# Substitutions in a nanobody against a RidA family protein

The target, a RidA family protein: MTIEYFAESNPATRTLPRSLATKAGDLVFVSGQVARGEDGGIISGGIEAHTRQTLENVAYVLALAGCTLADVVKTTVWLEDARDFEAFNRVYGEFFRDNKPSRSTLQAKNMVGTKIEIEAIAYKP

The starting nanobody, numbered sequentially along the chain: QLQLVESGGGLVQAGGSMRLSCAASRNIINLLIGWHRQAPGKQRELVAKIIGDLETYADSVKGRFTISRDNTKNTVYLQMNSLKVEDTAVYYCAARDPETDLRYWGQGTQVTVSS

Predicted structure:
Amino acid sequence: MTIEYFAESNPATRTLPRSLATKAGDLVFVSGQVARGEDGGIISGGIEAHTRQTLENVAYVLALAGCTLADVVKTTVWLEDARDFEAFNRVYGEFFRDNKPSRSTLQAKNMVGTKIEIEAIAYKP
Amino acid sequence: QLQLVESGGGLVQAGGSMRLSCAASRNIINLLIGWHRQAPGKQRELVAKIIGDLETYADSVKGRFTISRDNTKNTVYLQMNSLKVEDTAVYYCAARDPETDLRYWGQGTQVTVSS
């Protein structure tokens, strides 16, 4: 059995000592995504914009491994401001309508100027 | 190299419907692909995009436009309903490949909505 490693291609992250995602058998592990727009910078806006962009980035990374958000079984969410929890959940629920993944949500100061970071585990037999 | 060819544009009355098609030269299953538009004197803006089962829409078109795709035909569609004069623009198909992070554009198709 081999592990597949999917490299970072974004100039803002490609020198970091991490893979964008890894695939071990039927499981896909997506590195924590933040609210980076297509230019590689953190977008402006509040938690709703940041949540939407971050989950779009998770979906974009999942495509490398042939997965979609429907294949996600676990998320971990770091919010910088706990007061954003309700607004975060409204947008998050738009992306996970049925068969919602298990989830941990924590308040933490993120390493970059993002309001949210999300990592995901997908399962696709 | 990916080529994208739009079709289906033209003249339509306000309140009407139109469907745009974007034919790709290769498999689109893992691409982020969709539509942008540029009205005269304005900057190009996102209209809708799709990756996997995730659909994203600009606020100005939500509820009126629907993006879809047929992976067996390597084609993406934009169904435009309840068209407004403000929807008049050149509509461009665009794709972004997660493996290379390269972006590709079609030539554009004119949509004109008359009152």

Every structure and outcome here was predicted by computer, and none was measured in an experiment.

## P98Y

P98, in the binder's CDR3 loop, rested against the target's Y60 and L64. Replacing it with tyrosine was predicted to destabilize the complex severely. Y98 kept both contacts and added a backbone hydrogen bond to target S9, while contacts in the binder's CDR2 loop rearranged. Proline restricts the backbone, so its effect on loop shape may have been worth more than the added bond.

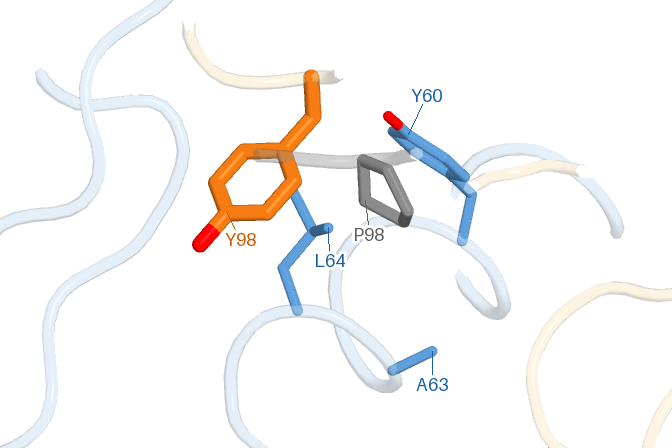
P98Y, with the old side chain in gray, the new one in orange and target residues Y60, A63 and L64 in blue. These views use one predicted model apiece and draw its polar contacts as dashes; a bond that most other predictions lack is treated as absent in the text.

## D97P + D101Y

In CDR3, D97 only grazed the target's Y60, while D101 hydrogen-bonded to it. The double mutant was inferior to the starting design by the score. Y101 lay against target S9, N10, P11, D39 and G40, but the binder shifted, and its R96 stopped packing against target E38 and Y60. The new loop contacts apparently did not repay those losses, though either substitution could have been responsible.

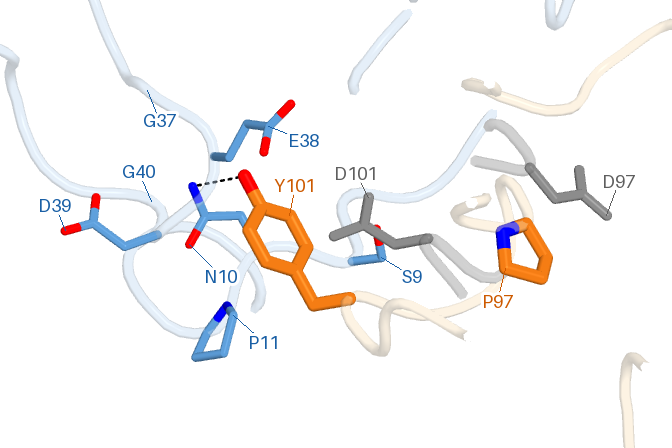
D97P + D101Y with target residues S9 to P11 and G37 to G40.

## R96L

R96 in CDR3 packed against target E38 and Y60 and formed a salt bridge with E38. Leucine here was expected to hurt badly. The mutant could not be placed reliably on the target, leaving its contacts unknown. Leucine has neither arginine's reach nor its positive charge, and both probably mattered beside the acidic E38.

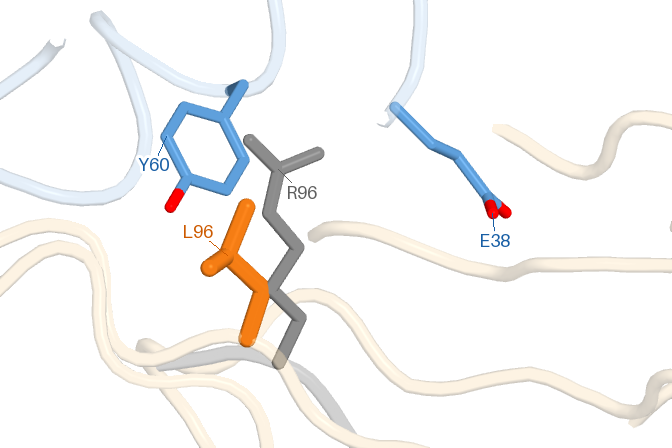
R96L beside target E38 and Y60.

## I29A + L31F + I33V

None of these three CDR1 residues had a consistent contact with the target. Changing them together left the score essentially level, and the starting design remained the running best. The new side chains also made no lasting contact, which probably explains why the changes in size were tolerated.

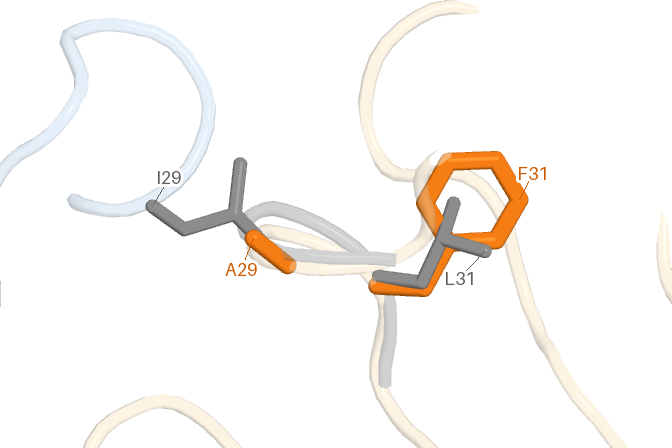
I29A and L31F, with no target residue near enough to draw.

## R96Q

This mutant put glutamine in place of the binder's R96, the arginine that paired with target E38 and leaned on Y60. It was far inferior by the score. Q96 packed against Y60 and hydrogen-bonded to it, but no longer engaged E38. Since both a greasy and a polar neutral replacement fared poorly, the charge pair was likely the important part.

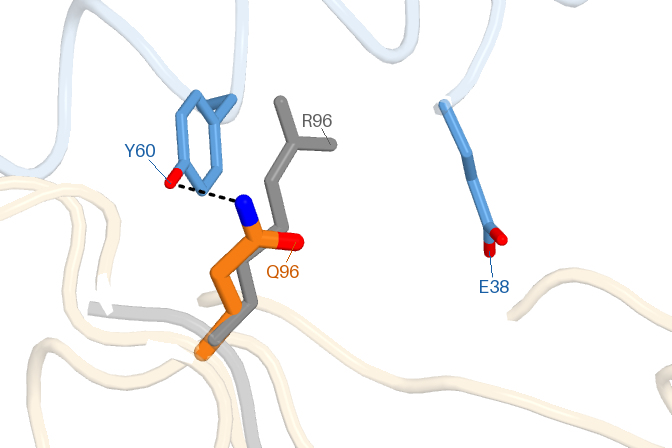
R96Q with target E38 and Y60.

## I51L + L54F

In CDR2, I51 sat against the target's helical A59, Y60 and A63, and L54 touched target E56 and F95. The pair of substitutions was predicted to destabilize the complex greatly. No trustworthy binding arrangement emerged. Both positions stayed hydrophobic, which suggests a problem of shape, either from leucine's different branching or from phenylalanine's bulk.

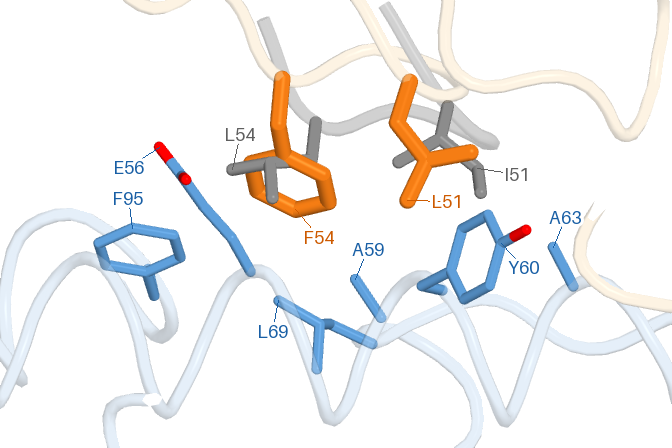
I51L + L54F among target E56, A59, Y60, A63, L69 and F95.

## I51L + D101K

The binder's I51 covered target A59, Y60 and A63, and its D101 made a hydrogen bond to Y60. This combination was expected to hurt a great deal, and the binder's position was again uncertain. I51L had now appeared in two poor mutants, but never alone. Reversing the charge at 101, in a loop already carrying R96 and R103, could also have been costly.

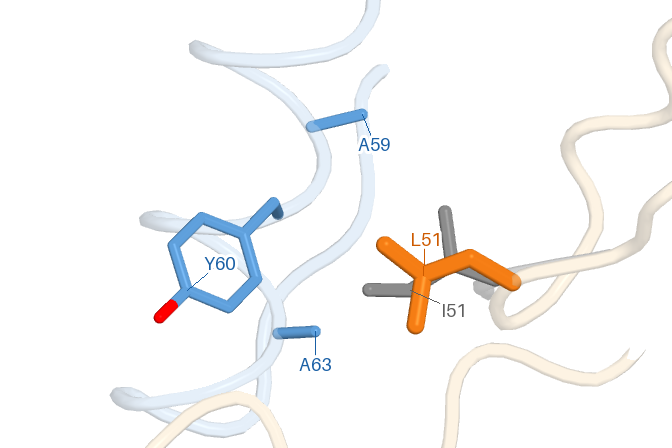
I51L against target A59, Y60 and A63.

## T56I + D97N

The binder's T56, in CDR2, hydrogen-bonded to the target's E56, while D97 in CDR3 lightly brushed target Y60. By the score, the mutant fell far below the running best. There was no dependable structure to explain why. One substitution removed a hydroxyl and the other a negative charge, and this mutant alone could not separate their effects.

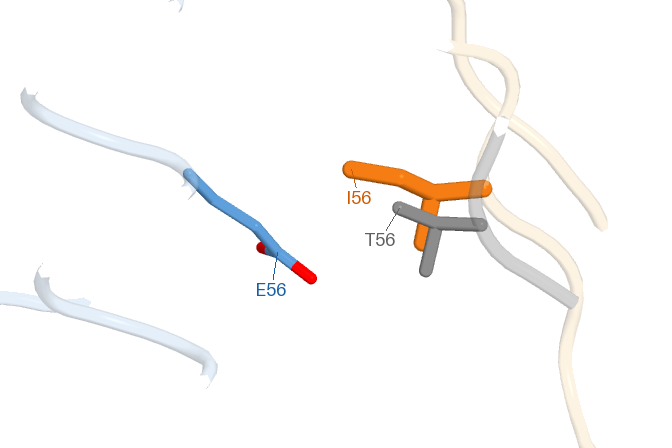
Binder substitution T56I next to target E56.

## D53G + T56V + R96S

The binder's D53 skimmed target T68, its T56 hydrogen-bonded to target E56, and its R96 engaged target E38 and Y60. Substituting all three was predicted to be strongly destabilizing, and no credible placement was found. Losing the arginine was a plausible cause, given the earlier single mutants, although a more flexible glycine or the valine in CDR2 may have contributed.

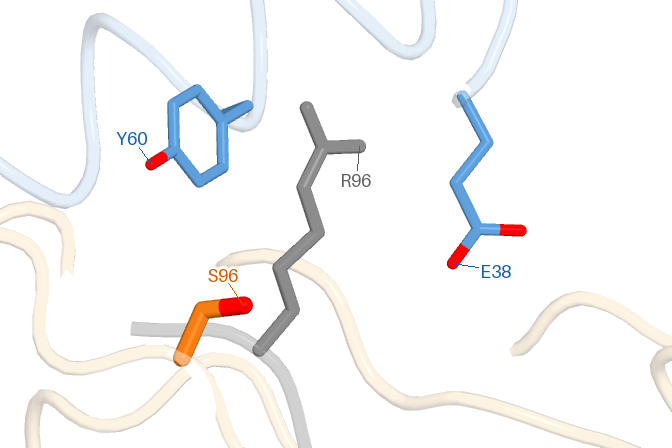
R96S near target E38 and Y60.

## T56I

Here only the binder's T56 changed, giving up the hydroxyl that bonded to target E56. The substitution was predicted to stabilize the complex, and this mutant became the running best. I56 packed against the same glutamate, and binder K49 gained a salt bridge with target E38. Isoleucine keeps threonine's branching and adds nonpolar surface, which may have suited the carbon stem of the glutamate. The result also pointed to D97N, alone or in combination, as the trouble in T56I + D97N.

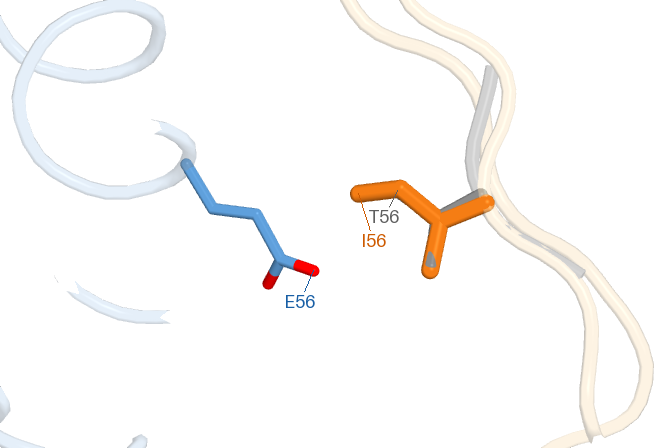
T56I on the binder, alongside the target's E56.

## I33V + E99A

On the design carrying T56I, I33 in CDR1 had no regular target partner, and E99 in CDR3 lay against target L64. The double mutant was superior by the score, and both substitutions were carried forward. V33 stayed out of the interface, A99 scarcely reached L64, and the bridge from binder K49 to target E38 disappeared. These contacts did not explain the gain. Removing a charge from beside a leucine may have helped, but an indirect effect of V33 could not be excluded.

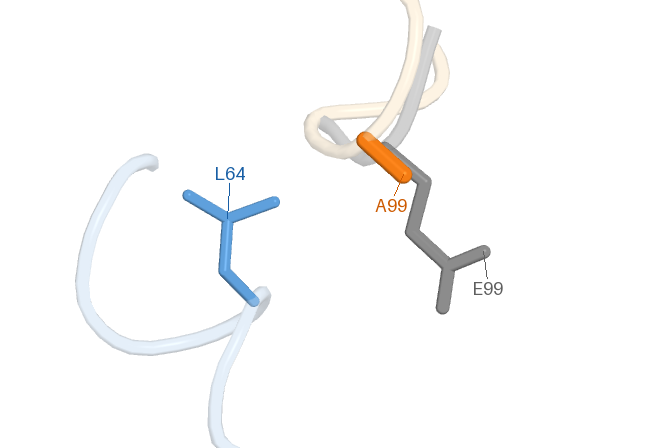
E99A beside target L64.

## D101N

The binder's D101 still hydrogen-bonded to target Y60 in the new running best. Swapping it for its neutral counterpart, asparagine, was expected to hurt substantially. N101 lost that bond and made only glancing contact with target S9, while binder R96 stopped packing against target E38. An amide generally accepts hydrogen bonds less strongly than a carboxylate, which may have loosened the loop in this particular background.

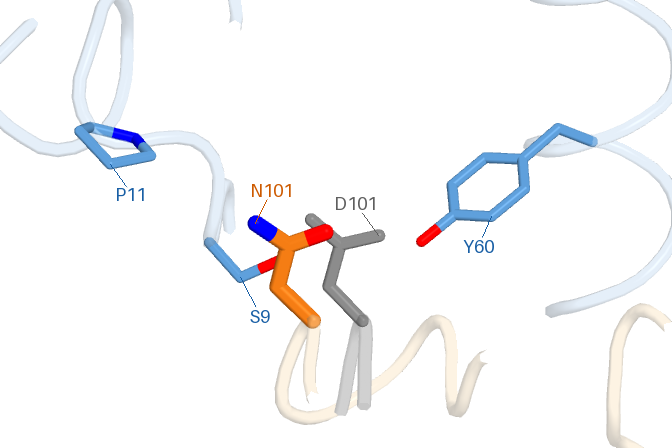
D101N with target S9, P11 and Y60.

## P98I

Isoleucine replaced the CDR3 proline that nestled against target Y60 and L64. The mutant proved markedly inferior by the score. I98 kept both partners and made a backbone hydrogen bond to Y60, but binder D97 lost its own backbone bond to that tyrosine, and binder R96 lost its packing against target E38. As with P98Y, touching the same residues was not enough, suggesting that proline's ring organized the surrounding loop.

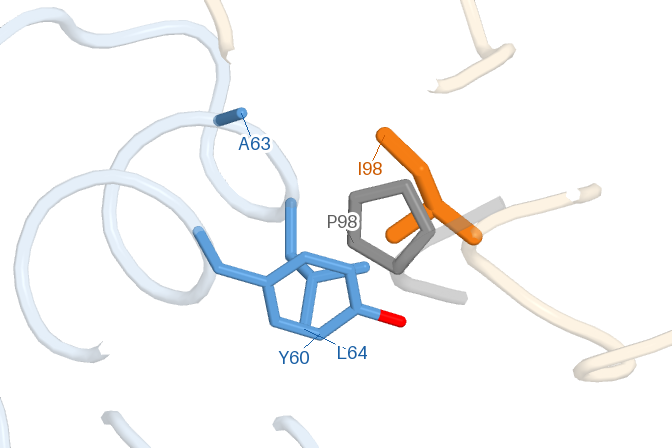
P98I against target Y60, A63 and L64.

## I29A + L32E + D101N

In CDR1, I29 had no persistent target contact and L32 packed against target Y60, the hydrogen-bond partner of binder D101. Together, the three substitutions were predicted to stabilize the complex, and all entered the running best. A29 remained off the interface, and E32 still packed against Y60. N101 now bonded to Y60 and touched target S9, while binder P98 gained a backbone hydrogen bond to S9 and binder D53 settled against target T68.

D101N alone had been strongly unfavorable, so its effect evidently depended on the CDR1 changes. One possibility is that E32 restored a useful negative charge near Y60 as position 101 gave one up, although no mutant separated L32E from I29A.

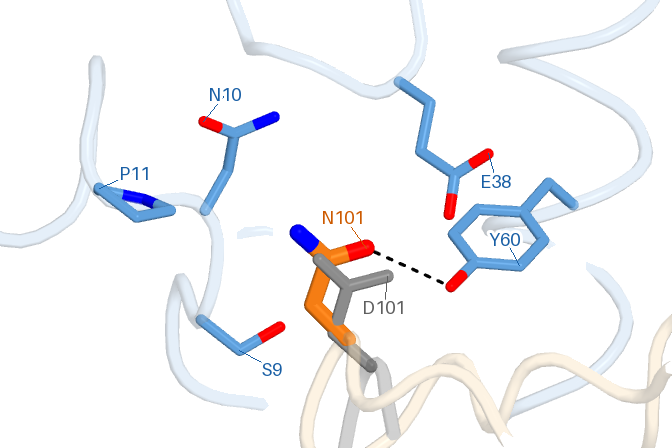
D101N among target S9, N10, P11, E38 and Y60.

## E32L + N101D + R103W

The binder's E32 and N101 both contacted target Y60, N101 also touched target S9, and R103 in CDR3 formed a salt bridge with target E38. Reverting the first two and placing tryptophan at 103 was expected to hurt severely. L32 and D101 held on to Y60, and W103 packed against E38, but both salt bridges to that glutamate vanished, including the one from binder R96. That loss was a likely cause, though the reversions may have shared the blame.

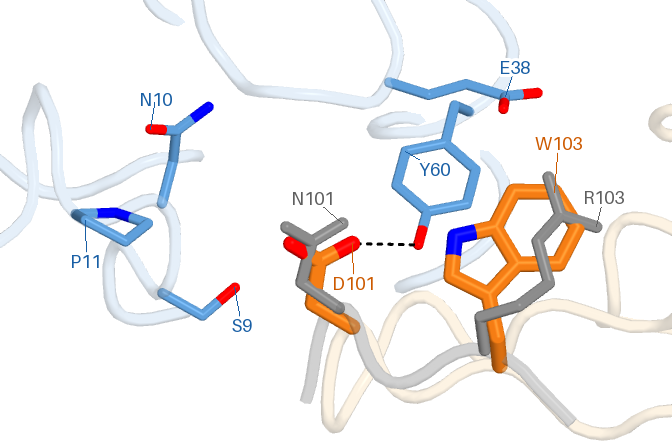
N101D and R103W with target S9, N10, P11, E38 and Y60.

## I51A

In the running best, I51 of CDR2 lay across target E56, A59 and Y60. Trimming it to alanine was predicted to destabilize the complex sharply, and the binder no longer had a well-defined position. Because it was made alone, this substitution tied the loss to position 51. A methyl group was probably too small to cover that stretch of helix.

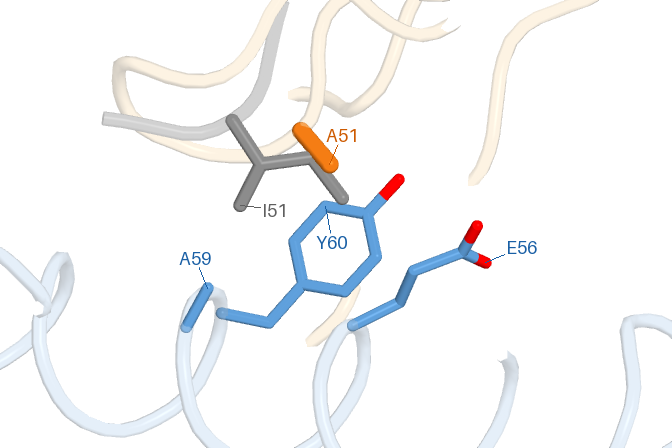
I51A facing target E56, A59 and Y60.

## E32L + A99L + T100D

The binder's E32 rested on target Y60, while in CDR3, A99 just reached target S9 and L64 and T100 just reached S9. The triple mutant was far inferior to the running best by the score. L32 kept its contact with Y60, but L99 and D100 had no stable partners. Binder R96 lost its packing and salt bridge with target E38, along with its hydrogen bond to Y60. The substitutions may therefore have acted by unsettling the arginine, though none could be singled out.

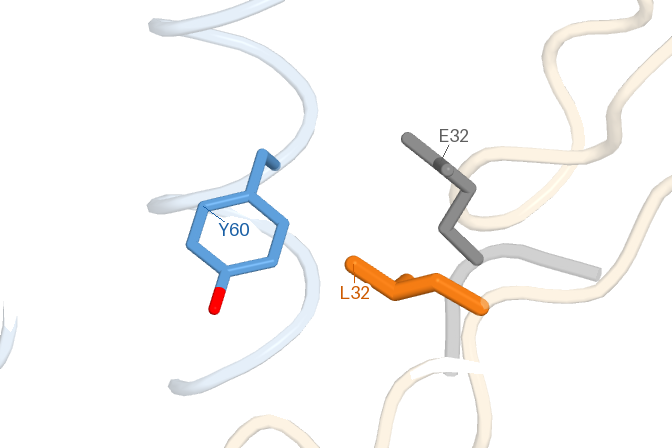
E32L next to target Y60.

## I29A + L32E + I33V + T56I + E99A + D101N

The best design overall carried these six substitutions. It was far superior to the starting nanobody by the score, and its interface was predicted with confidence.

Its sequence: QLQLVESGGGLVQAGGSMRLSCAASRNIANLEVGWHRQAPGKQRELVAKIIGDLEIYADSVKGRFTISRDNTKNTVYLQMNSLKVEDTAVYYCAARDPATNLRYWGQGTQVTVSS

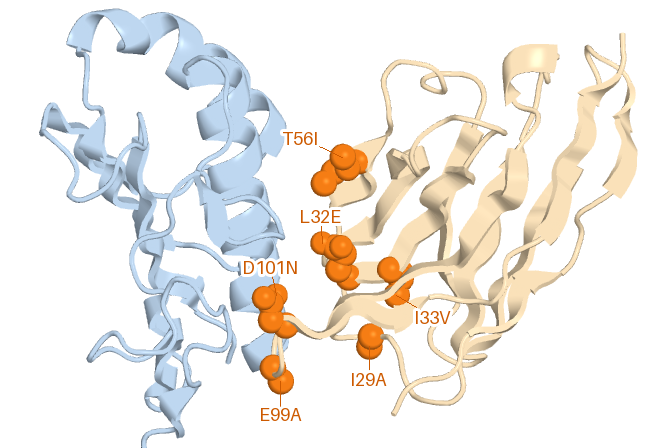
The whole final complex, with the target in pale blue, the binder in pale orange and the side chains that differ from the start as orange spheres.

## What this target wants from a binder

The predictions favored a binder that surrounded the target's Y60. In the final design, binder E32, I51, R96 and P98 packed against it, while R96, N101 and the backbone of D97 supplied hydrogen bonds. They also favored positive side chains facing the target's glutamates, with binder R96 and R103 paired with target E38 and binder K49 with target E56. The evidence was strongest for arginine at 96.

In CDR2, the preferred surface was branched and hydrophobic: isoleucine at 51 across the helix, isoleucine at 56 against target E56, and leucine at 54 against target L69 and F95. In CDR3, proline was preferred at 98, and a small alanine was compatible with 99. Asparagine at 101 was favored only together with I29A + L32E.

The changes to avoid, according to the predictions, were neutralizing binder R96, shrinking I51, replacing P98 with a larger residue and making D101N alone. Combinations that altered binder D97 or R103, or included I51L, also fared poorly, with less certain blame. New contacts seldom made up for disturbing those around the target's Y60 and E38.